The site on this target, an HTH MerR-type domain-containing protein from Bacillales, posed a mixed chemical problem. Aromatic and aliphatic side chains lay among polar groups and open loop backbone, so a binder had to cover greasy surface without stranding hydrogen-bonding partners. All structures and binding effects here came from computation, not measurement.

Target: MYTIGEIAKLTNLSIQTLRYYDKIELLKPAFVDETTNYRYYTEAQIYYIDLIKSLKYIGTSLEDIKYAQSLTTEQLVAFLAQQEKIVEQKLRKMKEVQHTLLKTKKQLEDQLNIPSFTEVYERQEEAERLLVVRAKGLTPAYIPTSYFSSMLQTVEREGSVMNSRYGGIFALQRYDSLEALQYDYLFTPLLTERYIEELNPGMDVMRMKDGRYVCIAFIFNAHTYLQEYERLYNYIQQHALVPLSNVYEFYMPMSYSPHEDTQYIVELKLRVE

Starting minibinder: SEAEADEKEFEEEMKKFREYLSSSSDDDDDDDDVSKLLKSFLLFIFSNMINFLRSWRRQYGELRRR

In silico complex, binder last:
């Protein structure tokens, strides 16, 4: 038998922690002296403390830890196998979080590295997954806000942690007015690589292919929007470039501070040969 | 007016989105710190999208009246 002080030293726990385990019935002493109220523990309970510490480390509930101390050896093997599966699921989730953070950092770096506004530039782009929704007949001024809330709910359900961008997809052509510019799709980047099991009607996952892109970026202004788009359109015609995609329109806030009204960067781009 | 109708739409959708985020995590045992950060961030992103749409509709209305 070990006193509470002896077992605390052997297990690298405080006496206070062992008293707490007794109070919450996680680990009760094997014997309590009625005269002194001293707590005594067995050698076998040292092994249970090691198990308790391991299970707490991986976030096992107190209820499950309490349950584990009543198990036979065979039952304990099955219980630990279940805990292994829980830990594996947590590891997969953390890998997804890491992947999403790396993609978000890349997006912000690309935004900071826009070489100039109101001038066409070329950039090699990596492939990007987009959650899209059909938006035929919609123009920029007539988008119901529910389109964006629906896409964000889908992203939240699928475990994406950051999605600071959204946009639209429209045809590369001459437009006489903003009313003539109609979206085929609205989108938000999909930062997870996981397969999306269920999508609302009209939603899909598209791949923005890697390759050579011709881009223009500008501070959003509805009065100059078509002028900026025409610079992109004319550049493609003048250089006889071969379009391989529609126009992707990205909207990005210039500031992520919640304390100020922000301007928005619009980036228009498409893949070319 | 169209501007008053737009502001009603924005306020209602913001309210609905807040309610969605609250109801999807009403379980106290589902208090993952990552989950809480995600929901706060999604609310911030949605607010920015609404502000951008507000800016679009205001400027587009000015352009049409020219």
């Amino acid at each position: 038998m070990y006193t509470i002080g002896e077992i605390a030293k052997l297990t690298n726990l405080s006496i206070q922690t062992l008293r707490y385990y007794d109070k919450i019935e996680l680990l009760k002493p094997a014997f309590v002296d009625e005269t002194t109220n001293y707590r005594y523990y067995t050698e076998a309970q040292i092994y249970y403390i090691d198990l308790i510490k391991s299970l707490k480390y991986i976030g096992t509930s107190l209820e499950d830890i309490k349950y584990a101390q009543s198990l036979t050896t065979e039952q304990l093997v099955a219980f630990l196998a279940q805990q292994e599966k829980i830990v594996e699921q947590k590891l997969r989730k953390m890998k997804e979080v890491q992947h999403t953070l790396l993609k978000t950092k890349k997006q912000l770096e690309d935004q900071l590295n826009i070489p100039s506004f109101t001038e066409v530039y070329e950039r090699q782009e990596e492939a990007e997954r987009l959650l899209v929704v059909r938006a035929k007949g919609l123009t920029p001024a007539y988008i119901p806000t529910s389109y964006f809330s629906s896409m964000l709910q889908t992203v939240e359900r699928e475990g994406s942690v950051m999605n600071s961008r959204y946009g639209g997809i429209f045809a590369l052509q001459r437009y006489d007015s903003l009313e003539a510019l109609q979206y085929d799709y609205l989108f938000t980047p999909l930062l997870t690589e996981r397969y999306i099991e269920e999508l609302n009607p009209g939603m899909d996952v598209m791949r923005m292919k890697d390759g050579r892109y011709v881009c223009i970026a500008f501070i959003f202004n509805a009065h100059t929007y078509l002028q900026e788009y025409e610079r992109l359109y004319n550049y493609i015609q003048q250089h006889a470039l071969v379009p391989l995609s529609n126009v992707y329109e990205f909207y990005m806030p210039m500031s992520y501070s919640p304390h100020e009204d922000t301007q928005y960067i619009v980036e228009l781009k498409l893949r070319v040969e | 007016s169209e501007a008053e109708a737009d502001e009603k739409e924005f306020e209602e959708e913001m309210k609905k989105f807040r309610e969605y985020l609250s109801s999807s995590s009403d379980d106290d045992d589902d208090d993952d710190d990552v989950s809480k950060l995600l929901k706060s961030f999604l609310l911030f992103i949605f607010s920015n999208m609404i502000n951008f749409l507000r800016s679009w509709r205001r400027q587009y209305g000015e352009l049409r009246r020219r």

The binder had 66 residues and met the target mainly through two helices. Below, residues numbered up to 66 are the binder's, and higher numbers are the target's. Each round was compared with the baseline, the best design up to that point.

## Round 1

The F52Y/R57W/Q59N variant was predicted to be a far worse binder than the starting design. In helix 2, F52 had nestled among Y166, F220, Y251 and Y264, while R57 and Q59 had hydrogen-bonded to the backbones of I143 and A222. No reliable complex emerged, leaving the cause unresolved.

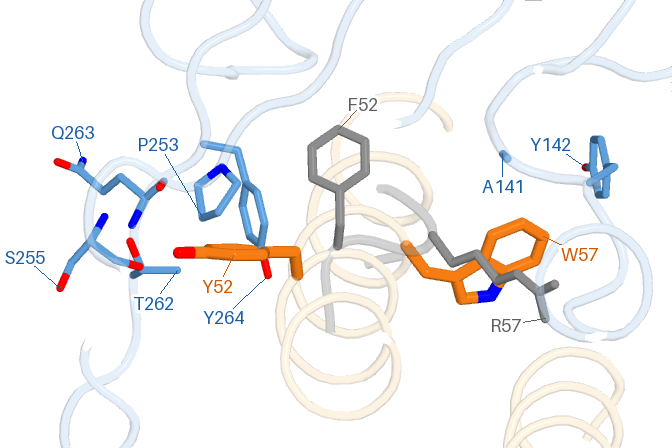
F52Y and R57W overlaid on the earlier pose near A141, Y142 and Y264, with old side chains gray, new ones orange and target residues blue, as in all close-ups. In every panel, a dashed line is a polar contact in that particular model; the text follows the consensus of the predictions, so the two can differ.

## Round 2

With F10N/F44M/M49Q/Y60L, the predicted hold on the target loosened. N10 only grazed T145, M44 lost P258, and Q49 lost L152. L60, lacking a hydroxyl, gave up the hydrogen bond to E179. Thinner packing probably contributed, though no mutation was isolated.

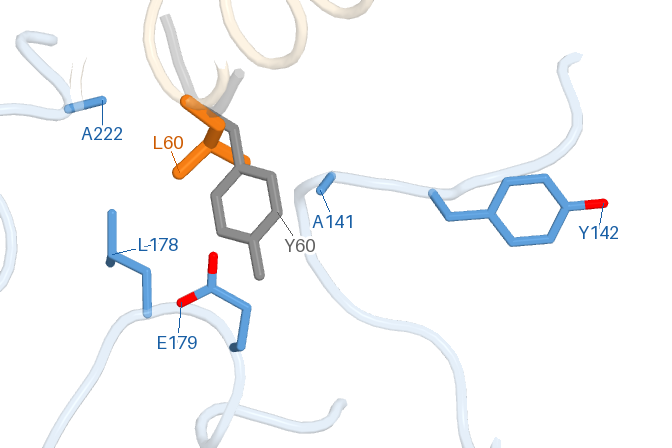
Y60L beside A141, L178 and E179.

## Round 3

The M49E/W56F/R57I variant was modelled as binding much less tightly, and its placement was uncertain. M49 had lain against F148, L152 and Y166, plausibly a costly place for a charge. W56 had spanned P140, L178, F220 and Y225 and hydrogen-bonded to Y251, which phenylalanine could not do.

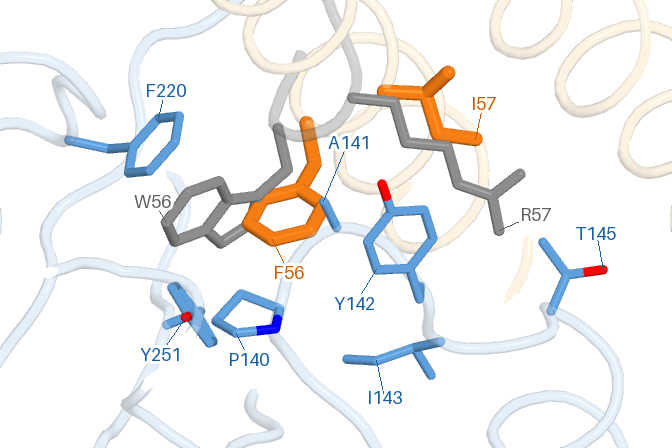
W56F and R57I overlaid on the earlier pose near P140, I143, F220 and Y251.

## Round 4

Swapping in L38K/F44Q/I45M gave a stronger predicted binder, which became the baseline. In helix 2, K38 left V161 and just brushed G159, Q44 gave up the packing on Y256 and P258, and M45 kept isoleucine's partners L152, N163 and S164. These contacts did not explain the gain.

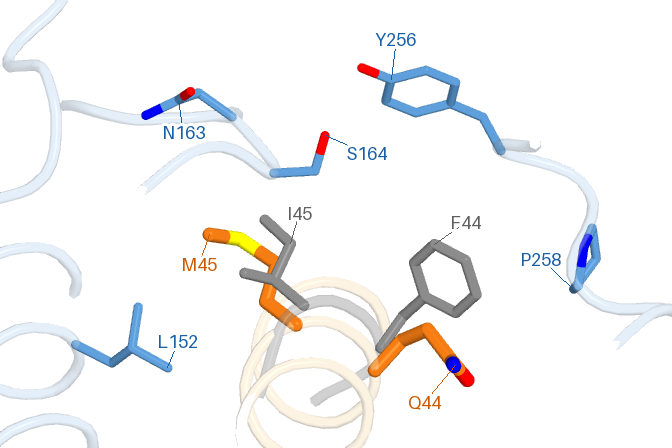
I45M and F44Q with L152, N163, S164, Y256 and P258.

## Round 5

Per the model, K39Y/F46W/Y60H probably lowered affinity sharply. K39 had made no lasting contact, but F46 had rested on F148, S149 and L152, and Y60 on A141, Y142, L178 and E179. Tryptophan may have been too bulky, but there was no dependable structure to check.

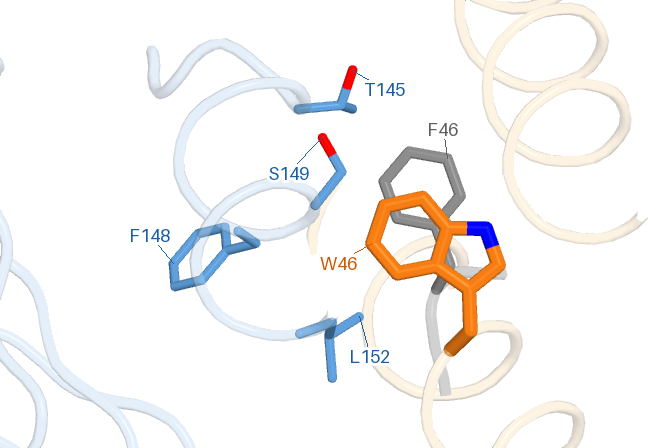
F46W beside F148, S149 and L152.

## Round 6

For N48H, the prediction was parity, and the baseline stayed. Histidine kept the hydrogen bond from its backbone to Y264 and laid its ring on P253, an addition that apparently counted for little.

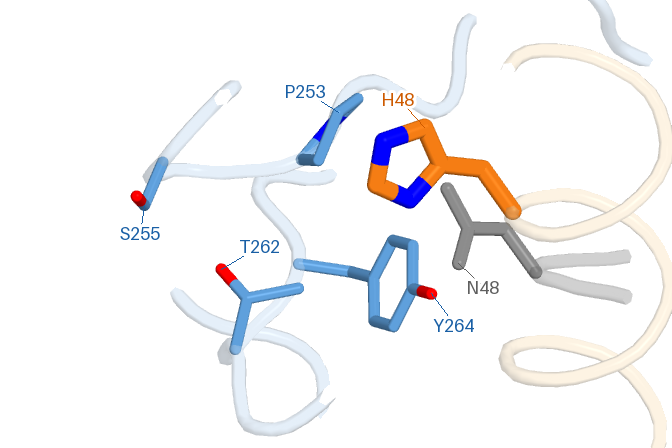
N48H near P253 and Y264.

## Round 7

The L63I variant was predicted to be about as good a binder as the baseline and was not kept. Near the end of helix 2, both isomers touched A222 and H223, so branching seemed unimportant.

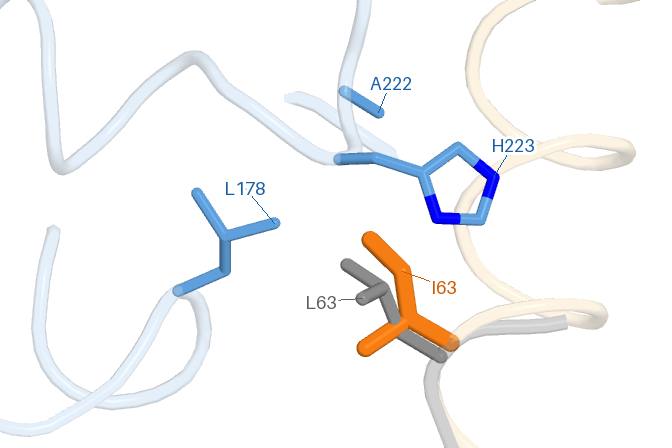
L63I beside A222 and H223.

## Round 8

With L53Q, the predicted hold tightened, making this the baseline. Leucine had only leaned on A141 and F148. Glutamine packed against I143, T145 and F148 and hydrogen-bonded to the backbone of P140 and A141. Its amide likely satisfied loop groups that a hydrocarbon could merely cover.

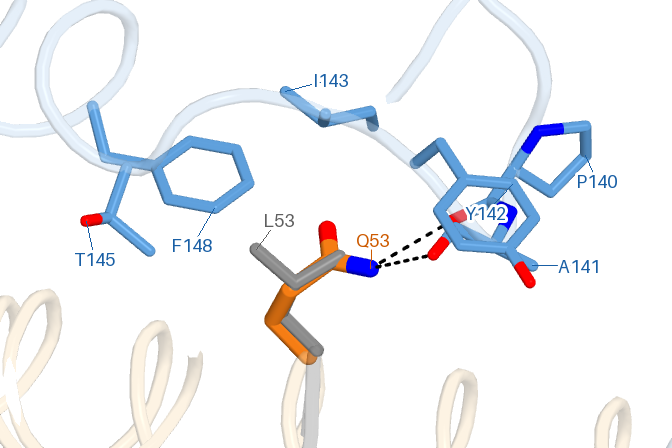
L53Q among P140, A141, I143 and F148.

## Round 9

The M45L/Q53W/Q59L/E62T variant was computed to bind far less tightly, with no trustworthy pose. It replaced the residues hydrogen-bonding to the P140–A141 backbone (Q53), the A222 backbone (Q59) and H223 (E62). Losing those polar anchors together was one plausible cause.

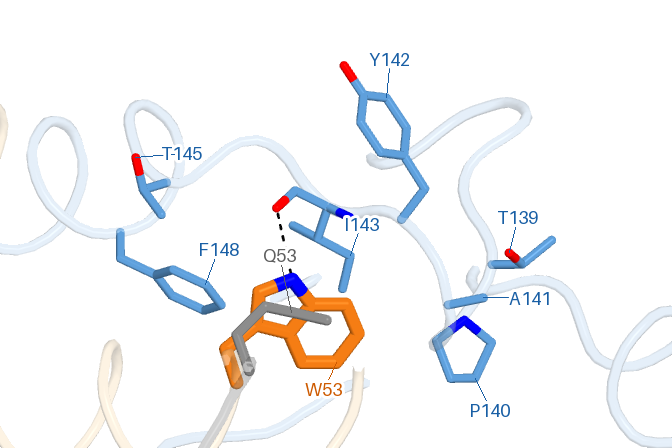
Q53W near P140, A141 and F148.

## Round 10

Introducing F41L/M45L/F52I/Q53L left a much weaker predicted binder that could not be placed with certainty. F41 and M45 had both covered M162, and F52 had met F220, Y251 and Y264. Reverting position 53 removed the useful amide, though the other mutations may have added to the loss.

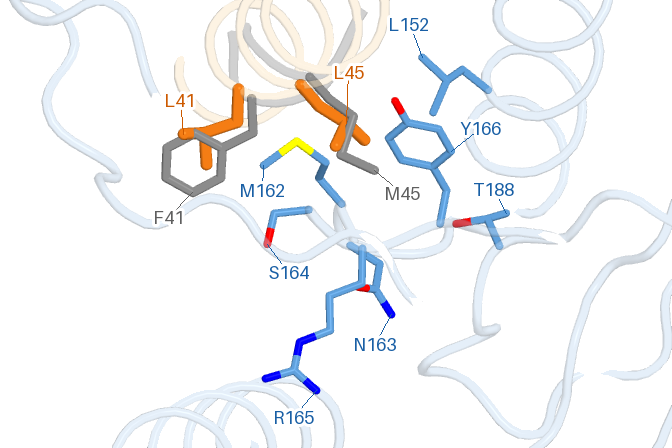
M45L and F41L overlaid on the earlier pose near L152, M162 and N163.

## Round 11

According to the model, F46L/N48H/S55Q/L63I probably boosted affinity, and all were carried forward. L46 kept phenylalanine's partners, and I63 touched A222 as well as H223. H48 packed on P253, P258 and Y264 and hydrogen-bonded to Y264 and the Y256 backbone. Where serine had scarcely reached F220, the longer Q55 bonded to the backbone of E260 and T262.

N48H and L63I had each been neutral on an earlier baseline, so the gain may have come from Q55, L46 or the combination.

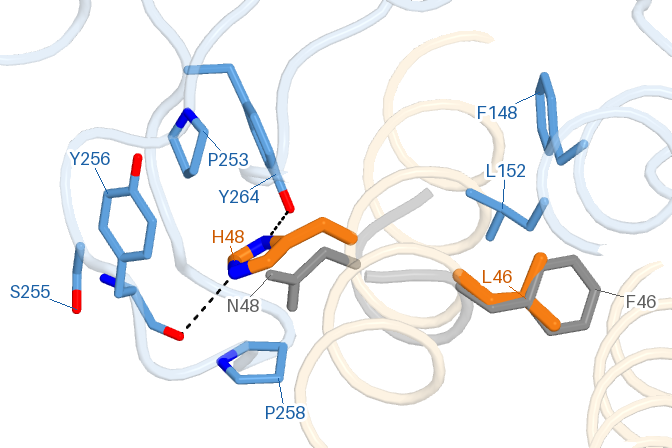
N48H and F46L with F148, L152, P253, Y256 and Y264.

## Round 12

For E9R, the prediction was a large affinity loss. In helix 1, E9 had hydrogen-bonded to both the side chain and backbone of T145, whereas arginine found no stable partner. The carboxylate probably capped the start of a target helix, a role unsuited to a positive donor.

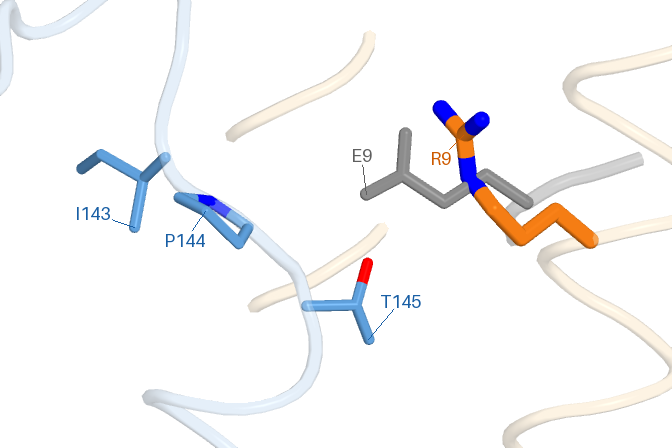
E9R near I143, P144 and T145.

## Round 13

The E13N/L46N/F52L variant was predicted to be a far worse binder, and no convincing complex formed. E13 had hydrogen-bonded to S149. Asparagine at 46 may have suited F148 and L152 poorly, and leucine at 52 offered no ring to F220, Y251 and Y264.

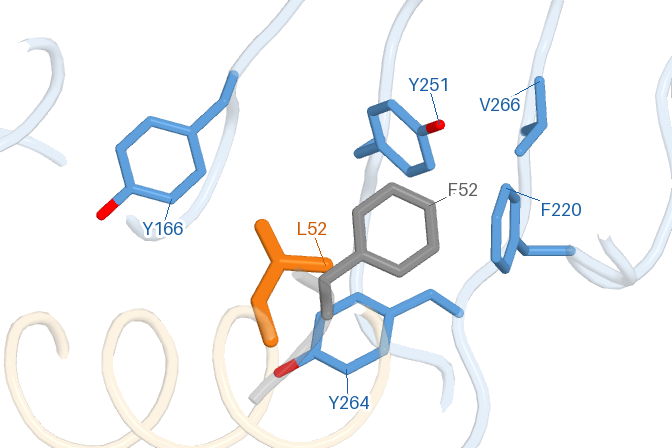
F52L among F220, Y251 and Y264.

## Round 14

With K38R, the predicted hold was neither tighter nor looser, so lysine stayed. Arginine turned glancing contacts into hydrogen bonds with the backbone of E156 and S160. At this edge of the site, such bonds may simply have replaced bonds to water.

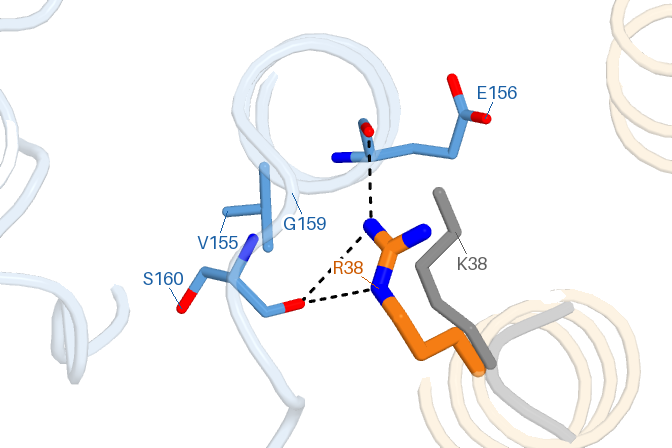
K38R beside E156, G159 and S160.

## Round 15

The F10L variant was modelled as binding less tightly. Leucine still touched T145, but E9 and I50 no longer packed against that threonine. The larger ring probably helped organize this corner, consistent with the faint contact of N10 in round 2.

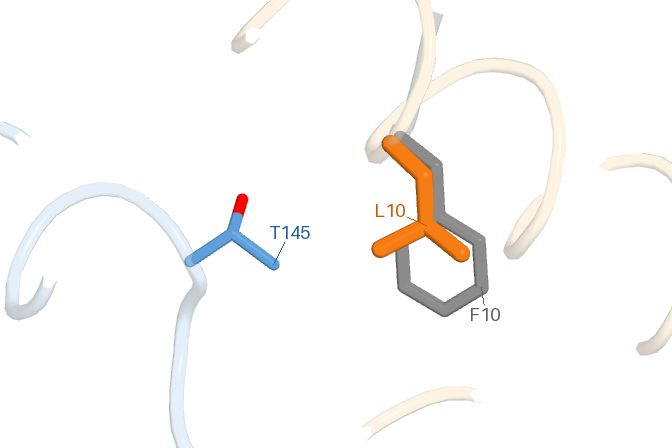
F10L beside T145.

## Round 16

Swapping in E13D/L46M/M49R/E62Q gave a much weaker predicted binder. D13 lost S146 and S149 and bonded to T145, while E9 lost its grip there. M46 kept its partners, and Q62 touched H223 without a hydrogen bond. R49 gained bonds to T188 and the R165 backbone, but burying its charge beside F148 and L152 may have been expensive.

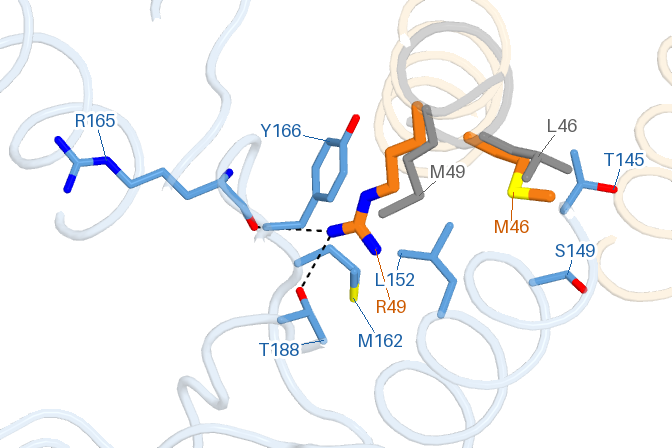
M49R and L46M with L152, R165, Y166 and T188.

## Round 17

Per the model, E9P/E13L/Q55A/R58V probably cut affinity severely. P9 lost the hydrogen bonds to T145, L13 the bond to S149, and A55 those to E260 and T262. V58 gave up only a faint contact with E260. Removing polar anchors from both helices likely explained the drop.

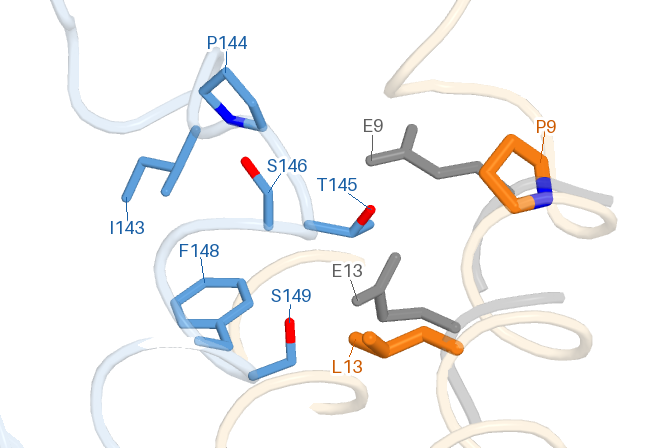
E13L and E9P near T145, S146 and S149.

## Round 18

For F17W/H48V/F52Y/Q55N, the prediction was a large loss. W17 added a hydrogen bond to S149, and Y52 added packing on V266. However, V48 lost the bonds to Y256 and Y264, and the shorter N55 no longer reached E260 and T262, which probably outweighed those additions.

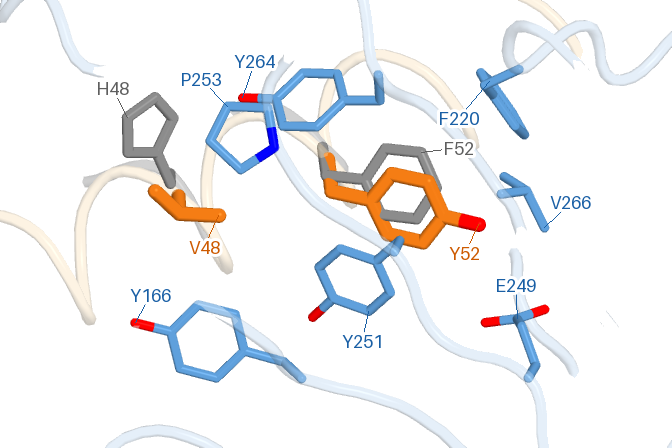
H48V and F52Y with Y166, Y251, P253, Y264 and V266.

## The resulting design

The best design came from round 11 and carried L38K/F44Q/I45M/F46L/N48H/L53Q/S55Q/L63I. It was predicted to bind far better than the start, with a confidently modelled interface.

Final sequence: SEAEADEKEFEEEMKKFREYLSSSSDDDDDDDDVSKLKKSFLLQMLSHMINFQRQWRRQYGEIRRR

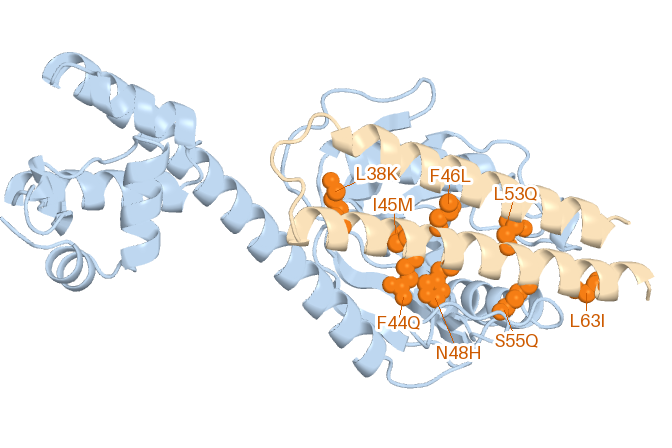
The final complex, with the target pale blue, the binder pale orange and side chains that differ from the start as orange spheres.

## What the target wanted

The predictions favored a hydrophobic core bordered by polar side chains able to reach the target's backbone. Single mutations gave the clearest evidence: glutamate at 9 and phenylalanine at 10 against T145, and glutamine at 53 for the P140–A141 loop.

Combined mutations gave less certain support to nonpolar M45, L46 and M49 around L152, and to aromatic F52, W56 and Y60 along the surface from Y264 through F220 to L178. The same held for the hydrogen bonds from E13 to S149, H48 to Y256 and Y264, Q55 to E260 and T262, and Q59 to A222. Positions 38 and 63 tolerated conservative swaps.

The predictions argued against arginine at 9 and a smaller residue at 10 and, more tentatively, against charge at 49, replacing F52 or shortening Q55. Extra contacts alone did not ensure better predicted binding.